# Reading substitutions in a minibinder against Campylobacter mucosalis beta-lactamase

The target, beta-lactamase from Campylobacter mucosalis (possibly one domain of it): MRKFLFFAIFVSAFGFDIDDLDKGMDALRKEDYKTAFEIFHIGCEADDALACEELGMMYVNNEVPSELDAREQKAKIGLEYFLKSCEKLEYMNACDDIVSLKGEFMPLFGAEIFNRASKKYDELLTEFKSDTNTSE

The starting minibinder, 73 residues long: ELSMREIQFRLSEAFIEPAREKVRKAFGDDGAKARIALGELVRLRVLEYLRSQGVDPQDPEGPEAALAELEKQ

Modelled complex:
Amino acid sequence: MRKFLFFAIFVSAFGFDIDDLDKGMDALRKEDYKTAFEIFHIGCEADDALACEELGMMYVNNEVPSELDAREQKAKIGLEYFLKSCEKLEYMNACDDIVSLKGEFMPLFGAEIFNRASKKYDELLTEFKSDTNTSE
Amino acid sequence: ELSMREIQFRLSEAFIEPAREKVRKAFGDDGAKARIALGELVRLRVLEYLRSQGVDPQDPEGPEAALAELEKQ
């Protein structure tokens, strides 16, 4: 599955553009979740870290056109998108998003995933501070 | 409850512009790295602001008052 998604992502990368992410955010402001989902799904398949983060958040917030009934199943899908953004695409805000799920989802996901995301966040924050000369 | 997305939608340009300028100097005006860095820096500034106000970001009522005060600036 992950290898097939990787192939699909390469195909999609040629159609995604930076204005599409902004249109996805505008759709969220208007609560047009169908449009936002379509845009962020394309963006995440094209390895846009911000699109992956927003898509993960839409799943956790029950804002997706999903046939899944259980909040836990939607949260698991959202976690997968957050993990792509955090670990593969190295966007530290997505790592922080995973850690923020701990209070509600620790029993479902277990402690290791949250510890791993927290460690990755700390690593990325250190690199961010070095790259931008930011003291905090 | 205020989420980071809701907070992001309420931030003023006066709050965001210093972060945008710092990112521009470090990474240029556009590009995937600049957009990522801007998102990261803005969230860091929000968290630092809430901490400076003695607000726990996880407290459902705490961030609202601090954010409302920030919007007036």
């Amino acid at each position: 599955m992950r290898k097939f998604l990787f192939f699909a992502i390469f195909v999609s990368a040629f159609g995604f553009d930076i204005d599409d992410l902004d249109k996805g955010m505008d759709a969220l402001r208007k609560e047009d979740y169908k449009t936002a989902f379509e845009i962020f799904h394309i963006g995440c398949e094209a390895d846009d870290a911000l699109a992956c983060e927003e898509l993960g958040m839409m799943y956790v917030n029950n804002e997706v056109p999903s046939e899944l009934d259980a909040r836990e199943q939607k949260a698991k899908i959202g976690l997968e998108y957050f993990l792509k953004s955090c670990e593969k695409l190295e966007y530290m805000n997505a790592c922080d998003d995973i850690v923020s799920l701990k209070g509600e989802f620790m029993p479902l996901f277990g402690a290791e995933i949250f510890n791993r995301a927290s460690k990755k966040y700390d690593e990325l924050l250190t690199e961010f501070k070095s790259d931008t000369n930011t003291s905090e | 409850e205020l989420s980071m997305r809701e907070i992001q939608f309420r931030l003023s340009e006066a709050f965001i512009e210093p972060a945008r300028e710092k990112v521009r100097k470090a990474f240029g005006d556009d590009g995937a790295k600049a957009r990522i860095a801007l998102g990261e820096l803005v969230r860091l500034r929000v968290l630092e602001y809430l901490r400076s106000q003695g607000v726990d970001p996880q407290d459902p009522e705490g961030p609202e008052a601090a954010l409302a005060e920030l919007e007036k600036q």

The site is mostly helical. On binder helix 1, R5 pairs with target E54 and E63, and F9 lies against target M25 and R29. On helix 2, R35 pairs with target D48 and R43 with target E53, D96 and D97, while I36, E40, L41 and L44 cover a hydrophobic surface formed by target L50, Y91, M92, L125 and F128.

All structures and binding effects here are computed, not measured. Each variant is built on the parent sequence, meaning the best design so far, and compared with it.

## 1. E40L

Predicted affinity following E40L turns out far lower. In the parent, this helix 2 glutamate rests against target Y91, M92 and F128 and hydrogen bonds to the M92 backbone. Leucine looks suited to such greasy neighbours but cannot make that bond. The variant has no reliable docked structure, so the cause stays open.

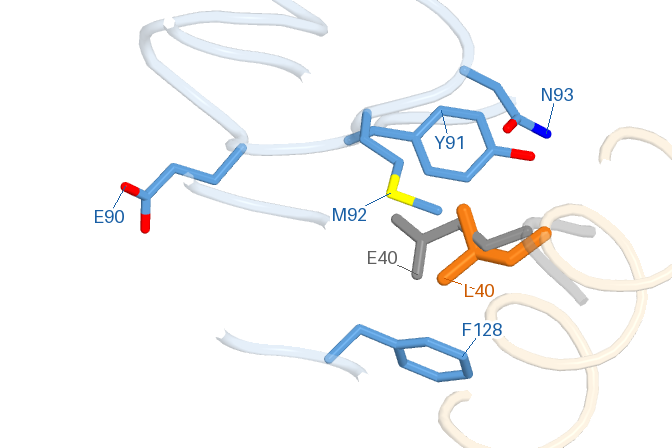
E40L beside target Y91, M92 and F128, with the old side chain gray, the new one orange and target residues blue. Throughout, dashed lines are the polar contacts of just the one model drawn; the description keeps to bonds found in a majority of the models.

## 2. E40L and L44I

For the E40L/L44I variant, binding is predicted to deteriorate sharply. Binder L44, a turn beyond position 40, normally meets target M92, L125 and F128, but this variant cannot be placed with confidence. Isoleucine fails to rescue E40L, and its own effect is hidden.

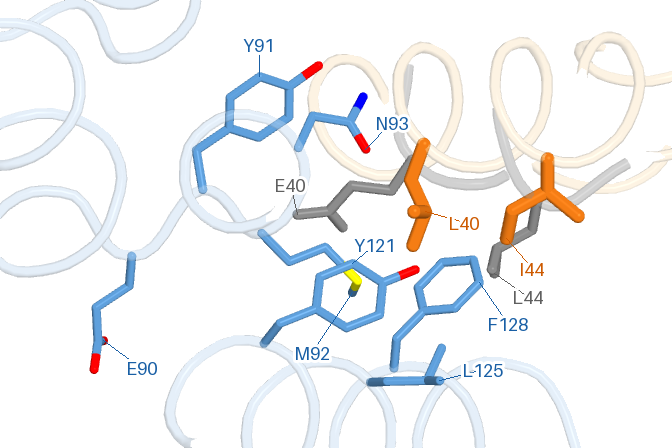
E40L and L44I near target Y91, M92, L125 and F128.

## 3. F9M

Introduced into helix 1, F9M improves the computed affinity. Methionine keeps the contact with target R29 but loses M25. Elsewhere, binder E13 gains a salt bridge to target R29, and binder A26 and F27 reach target T132 and D131, while binder I36 leaves target L50. The benefit may come from this wider settling. F9M joins the parent sequence.

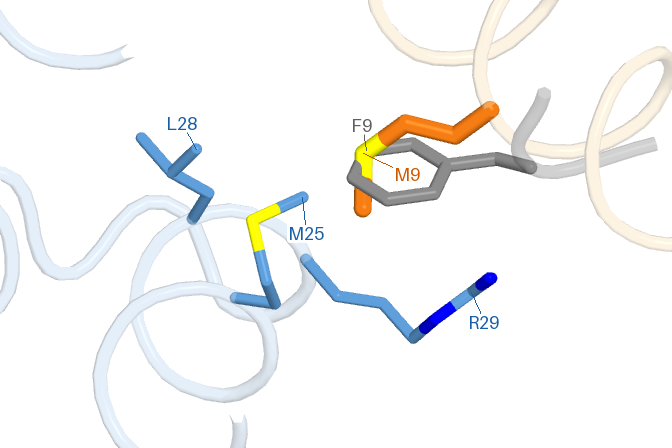
F9M alongside target M25, L28 and R29.

## 4. Q58L

Predicted affinity for the Q58L variant stays about the same. This loop glutamine hydrogen bonds to target S100, which leucine only grazes. The bond seems to be worth little, as is common where water can replace a polar partner. The parent keeps Q58.

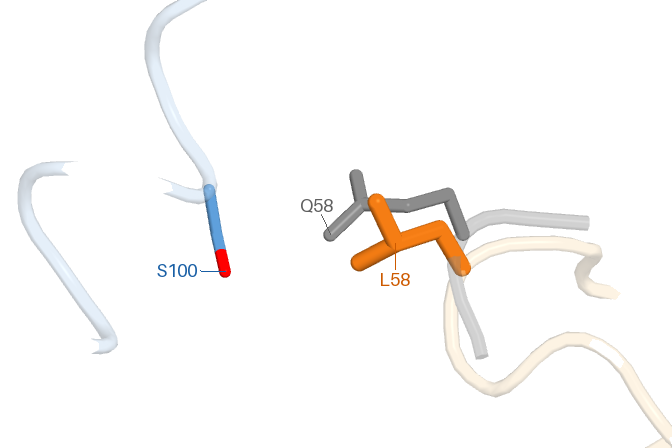
Q58L next to target S100.

## 5. G39N

For the G39N variant, the modelled interface binds much as before. The backbone hydrogen bond from this helix 2 position to target N93 survives, and the new side chain reaches target L50 and Y91. Binder K22 gains a salt bridge to target E136 as binder E13 loses its bridge to target R29. The changes may offset each other, and glycine stays.

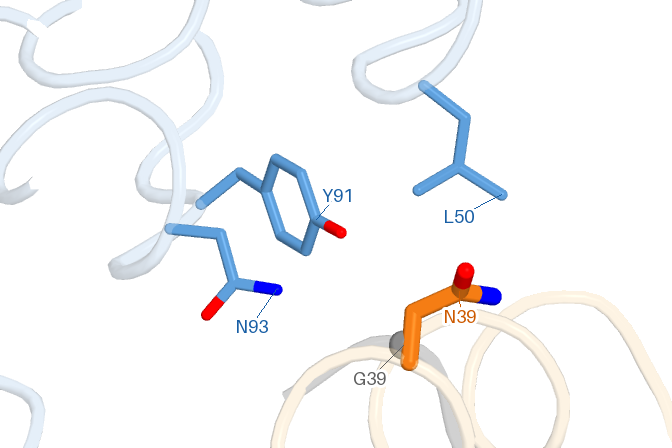
G39N among target L50, Y91 and N93.

## 6. M9F and E40S

Computed affinity following M9F and E40S turns out higher. The restored phenylalanine regains target M25. Serine keeps target M92 and F128 but gives up Y91 and the bond to the M92 backbone, and binder I36 picks up target A49.

This becomes the parent sequence. Although two residues change in this step, the result differs from the starting design only by E40S, so serine is favored over glutamate in that background. The backbone bond is apparently dispensable.

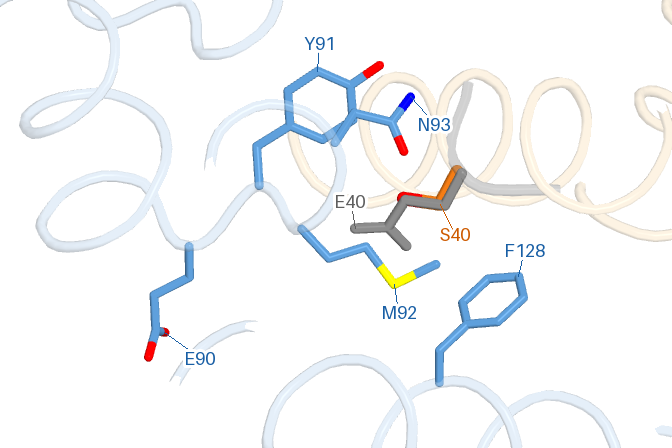
E40S with target Y91, M92 and F128.

## 7. E6Q

For the E6Q variant, binding is expected to deteriorate severely. In the parent, E6 on helix 1 forms a salt bridge with target R29. Glutamine is nearly the same size but neutral, and no dependable binding arrangement emerges. That suggests the charge matters, and E6 is retained.

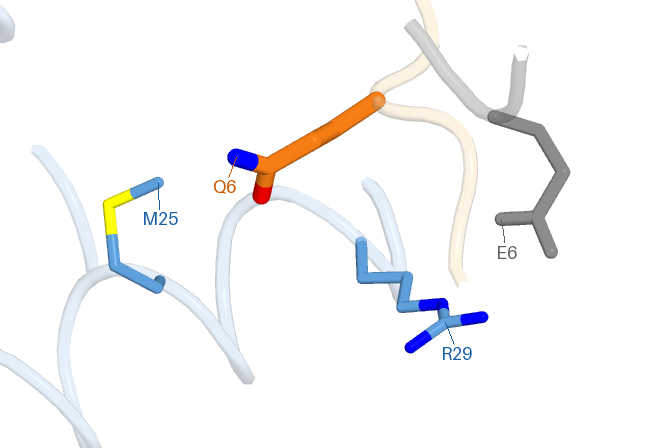
E6Q near target M25 and R29, with the variant laid onto the parent's pose.

## 8. R5H and F9Q

Introduced together, R5H and F9Q roughly conserve the predicted affinity. Histidine stays against target L28 but trades arginine's salt bridges to target E54 and E63 for a hydrogen bond to E63. Glutamine still lies along target M25 and R29, adding hydrogen bonds to the M25 backbone and to R29. These may compensate for the lost bridges, though the two effects cannot be separated. Neither substitution is kept.

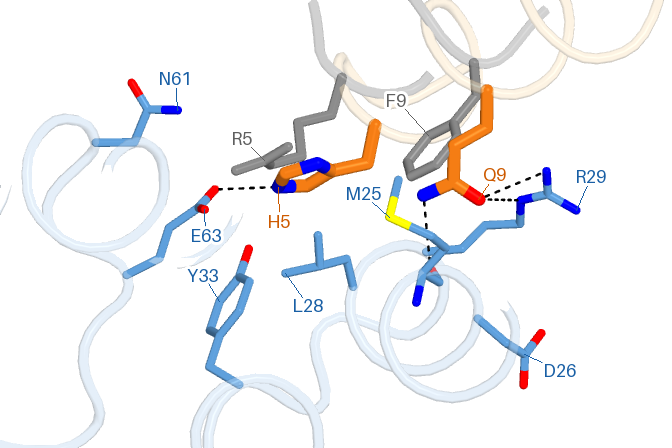
R5H and F9Q facing target M25, L28, R29 and E63.

## 9. E6W

Predicted affinity for the E6W variant goes down steeply. The salt bridge to target R29 disappears, tryptophan finds no stable partner, and the binder shifts on the target. As with glutamine, the missing charge is a plausible cause, and a large aromatic surface does not make up for it.

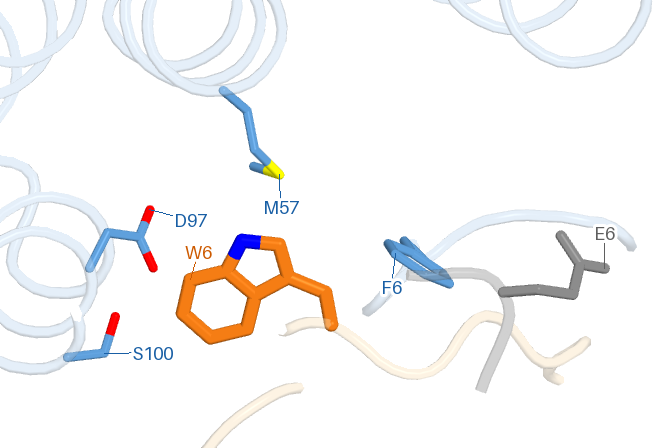
E6W with target F6, M57, D97 and S100, the old binder laid onto the new pose.

## 10. L41Q

For the L41Q variant, the modelled interface binds better. Both side chains lean on target F128 from helix 2, and binder V23 now meets that ring too. Glutamine may keep the contact through its methylene groups while offering its amide to water, though the contacts explain the gain only in part. L41Q is carried forward with E40S.

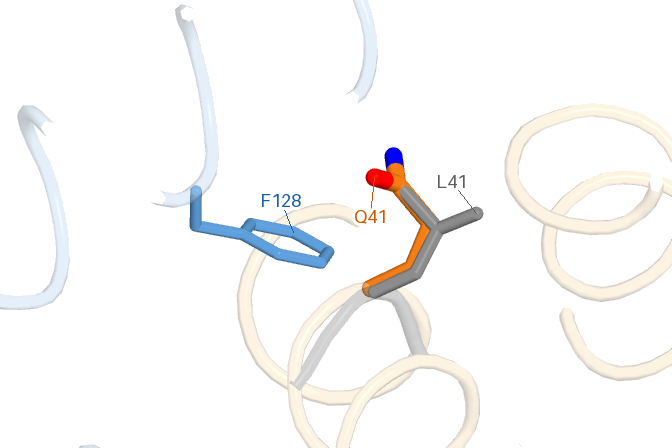
L41Q beside target F128.

## 11. R5E and Q58E

Predicted affinity following R5E and Q58E turns out far lower. In the parent, R5 bridges to target E54 and E63 and Q58 touches target S100, but the variant has no trustworthy pose. Repulsion between binder E5 and those glutamates is the likelier culprit, since position 58 tolerates leucine. Neither substitution is tested alone, however.

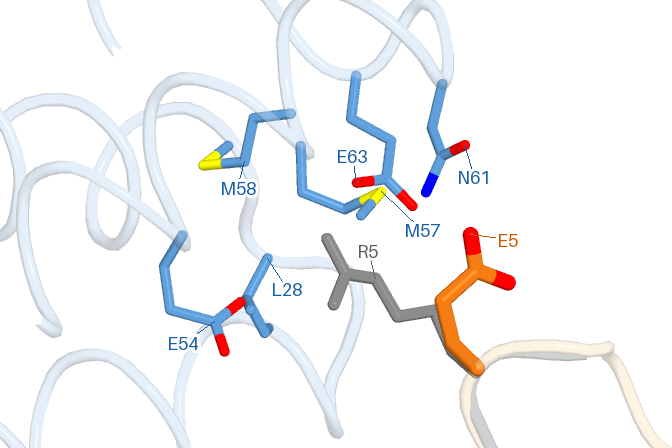
R5E near target L28, E54 and E63, with the variant laid onto the parent's pose.

## 12. E6M

For the E6M variant, modelled binding deteriorates greatly. Methionine makes no lasting contact, and target R29 loses its salt bridges to both E6 and E13 of the binder. An amide, an aromatic ring and a flexible hydrophobe all fare badly here, which points to their shared lack of negative charge.

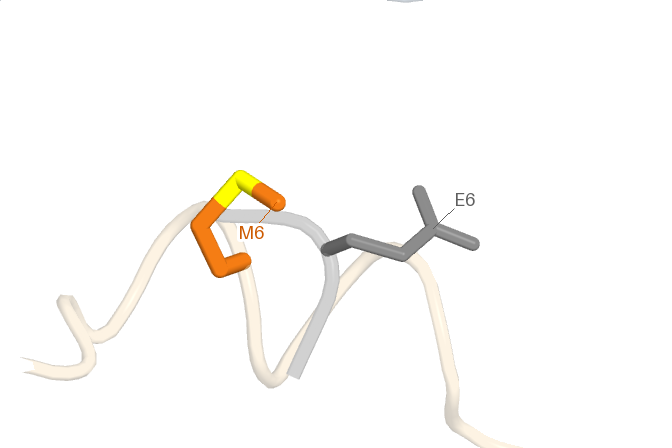
E6M with the old binder laid onto the new pose and no target residue close enough to draw.

## 13. R43I

Introduced into helix 2, R43I compromises the computed affinity. Arginine bridges to target E53, D96 and D97 and hydrogen bonds to the backbone of target N93. Isoleucine merely brushes N93, and binder G39 loses its bond to that residue too. A short hydrocarbon presumably leaves this acidic cluster without a partner, so R43 stays.

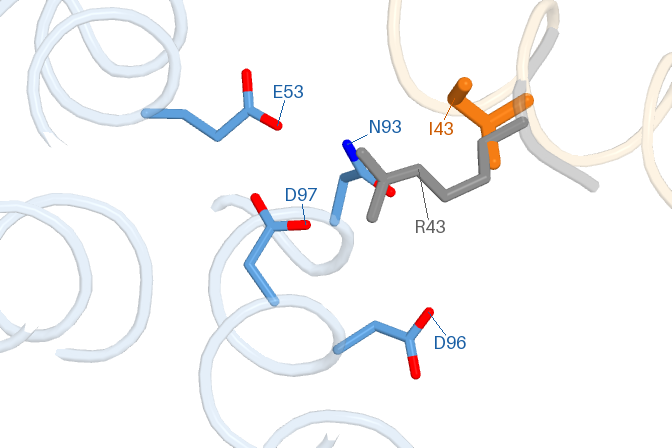
R43I facing target E53, N93, D96 and D97.

## 14. S40L

Predicted affinity for the S40L variant goes down sharply. Leucine touches target M92 and F128 just as serine does, but binder L44 loses target M92 and L125, and binder V23 loses target F128. The branched side chain may prop its neighbours away from the surface, which would also fit the E40L result.

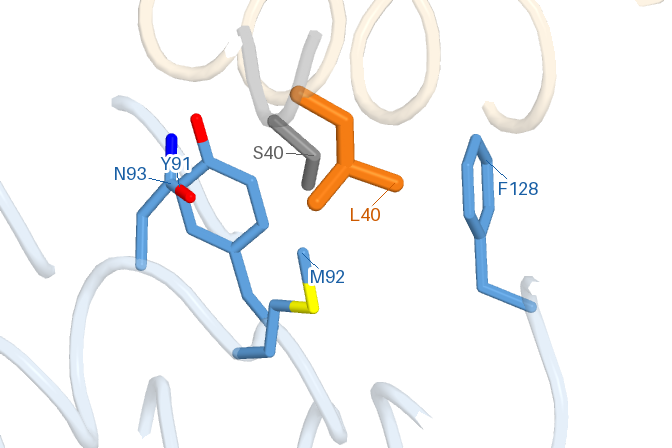
S40L among target Y91, M92, N93 and F128.

## 15. I36V and A37V

For the I36V/A37V variant, the modelled interface binds far worse. On helix 2, the shorter V36 keeps target Y91 but loses A49. The larger V37 presses on target F128, which alanine hardly reaches, while binder V23 and F27 both lose that ring. Crowding is a reasonable guess, but either substitution could be responsible, and both are dropped.

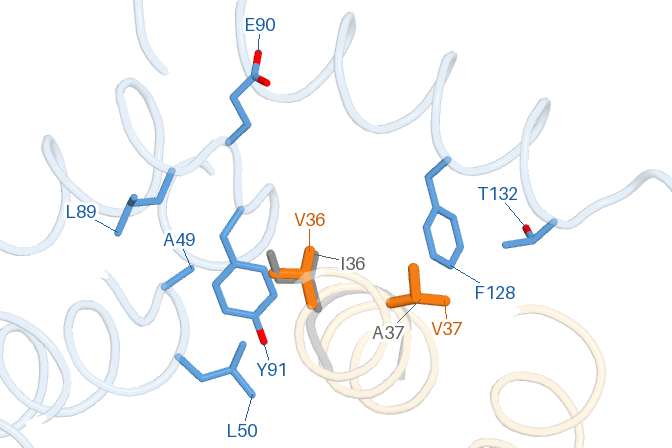
I36V and A37V near target A49, Y91 and F128.

## 16. S40E

Predicted affinity following S40E turns out lower. Glutamate regains target Y91, though not the earlier bond to the target M92 backbone. Binder V23 and F27 lose target F128, and new contacts from binder A26 and I36 evidently do not compensate. This single reversal supports keeping serine, probably because its small size lets the surrounding residues close in.

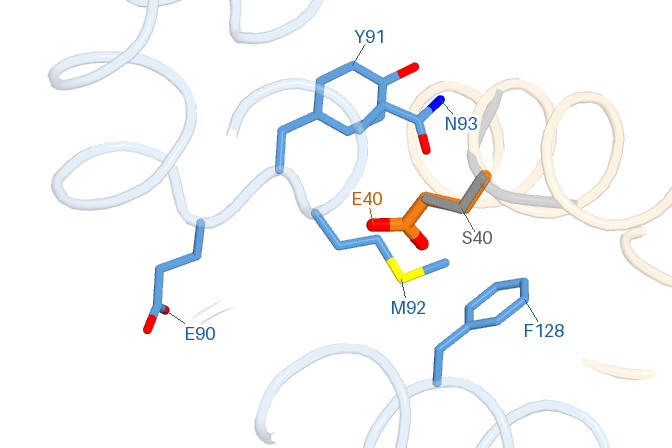
S40E beside target Y91, M92 and F128.

## The resulting design and what the target wants

The best design is variant 10, which carries E40S and L41Q and is predicted to bind far better than the start, with a confidently modelled interface.

Its sequence: ELSMREIQFRLSEAFIEPAREKVRKAFGDDGAKARIALGSQVRLRVLEYLRSQGVDPQDPEGPEAALAELEKQ

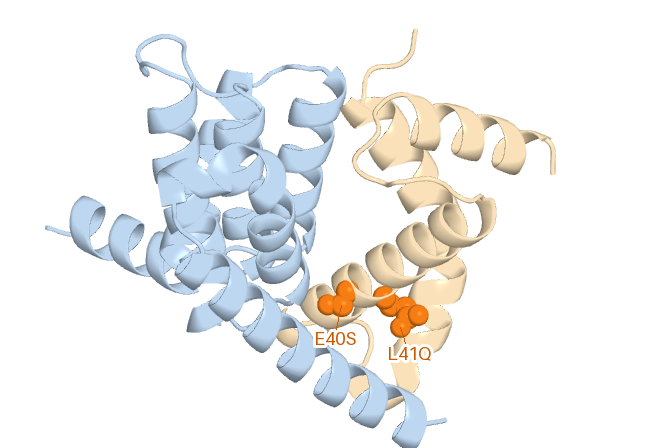
The whole final complex, with the target pale blue, the binder pale orange and the side chains that differ from the start as orange spheres.

The predictions favor charges matched to each part of the site. Binder position 6 wants glutamate opposite target R29, with binder E13 alongside. Position 43 wants arginine for target E53, D96 and D97. Binder R5 suits target E54 and E63, although histidine is tolerated together with F9Q. Binder R35 pairs with target D48, but its importance is untested.

Around target M92 and F128, the predictions favor a small serine at binder position 40 and glutamine at 41, with V23, F27 and L44 supplying hydrophobic contact and I36 and A37 left as they are. Positions 9, 39 and 58 look more forgiving.

The changes to avoid, by these predictions, are neutral residues at binder position 6, a short hydrophobe at 43, leucine or glutamate at 40, and the pairs R5E/Q58E and I36V/A37V. Be wary of adding bulk beside target F128, where a larger side chain can keep its own contacts while its neighbours lose theirs.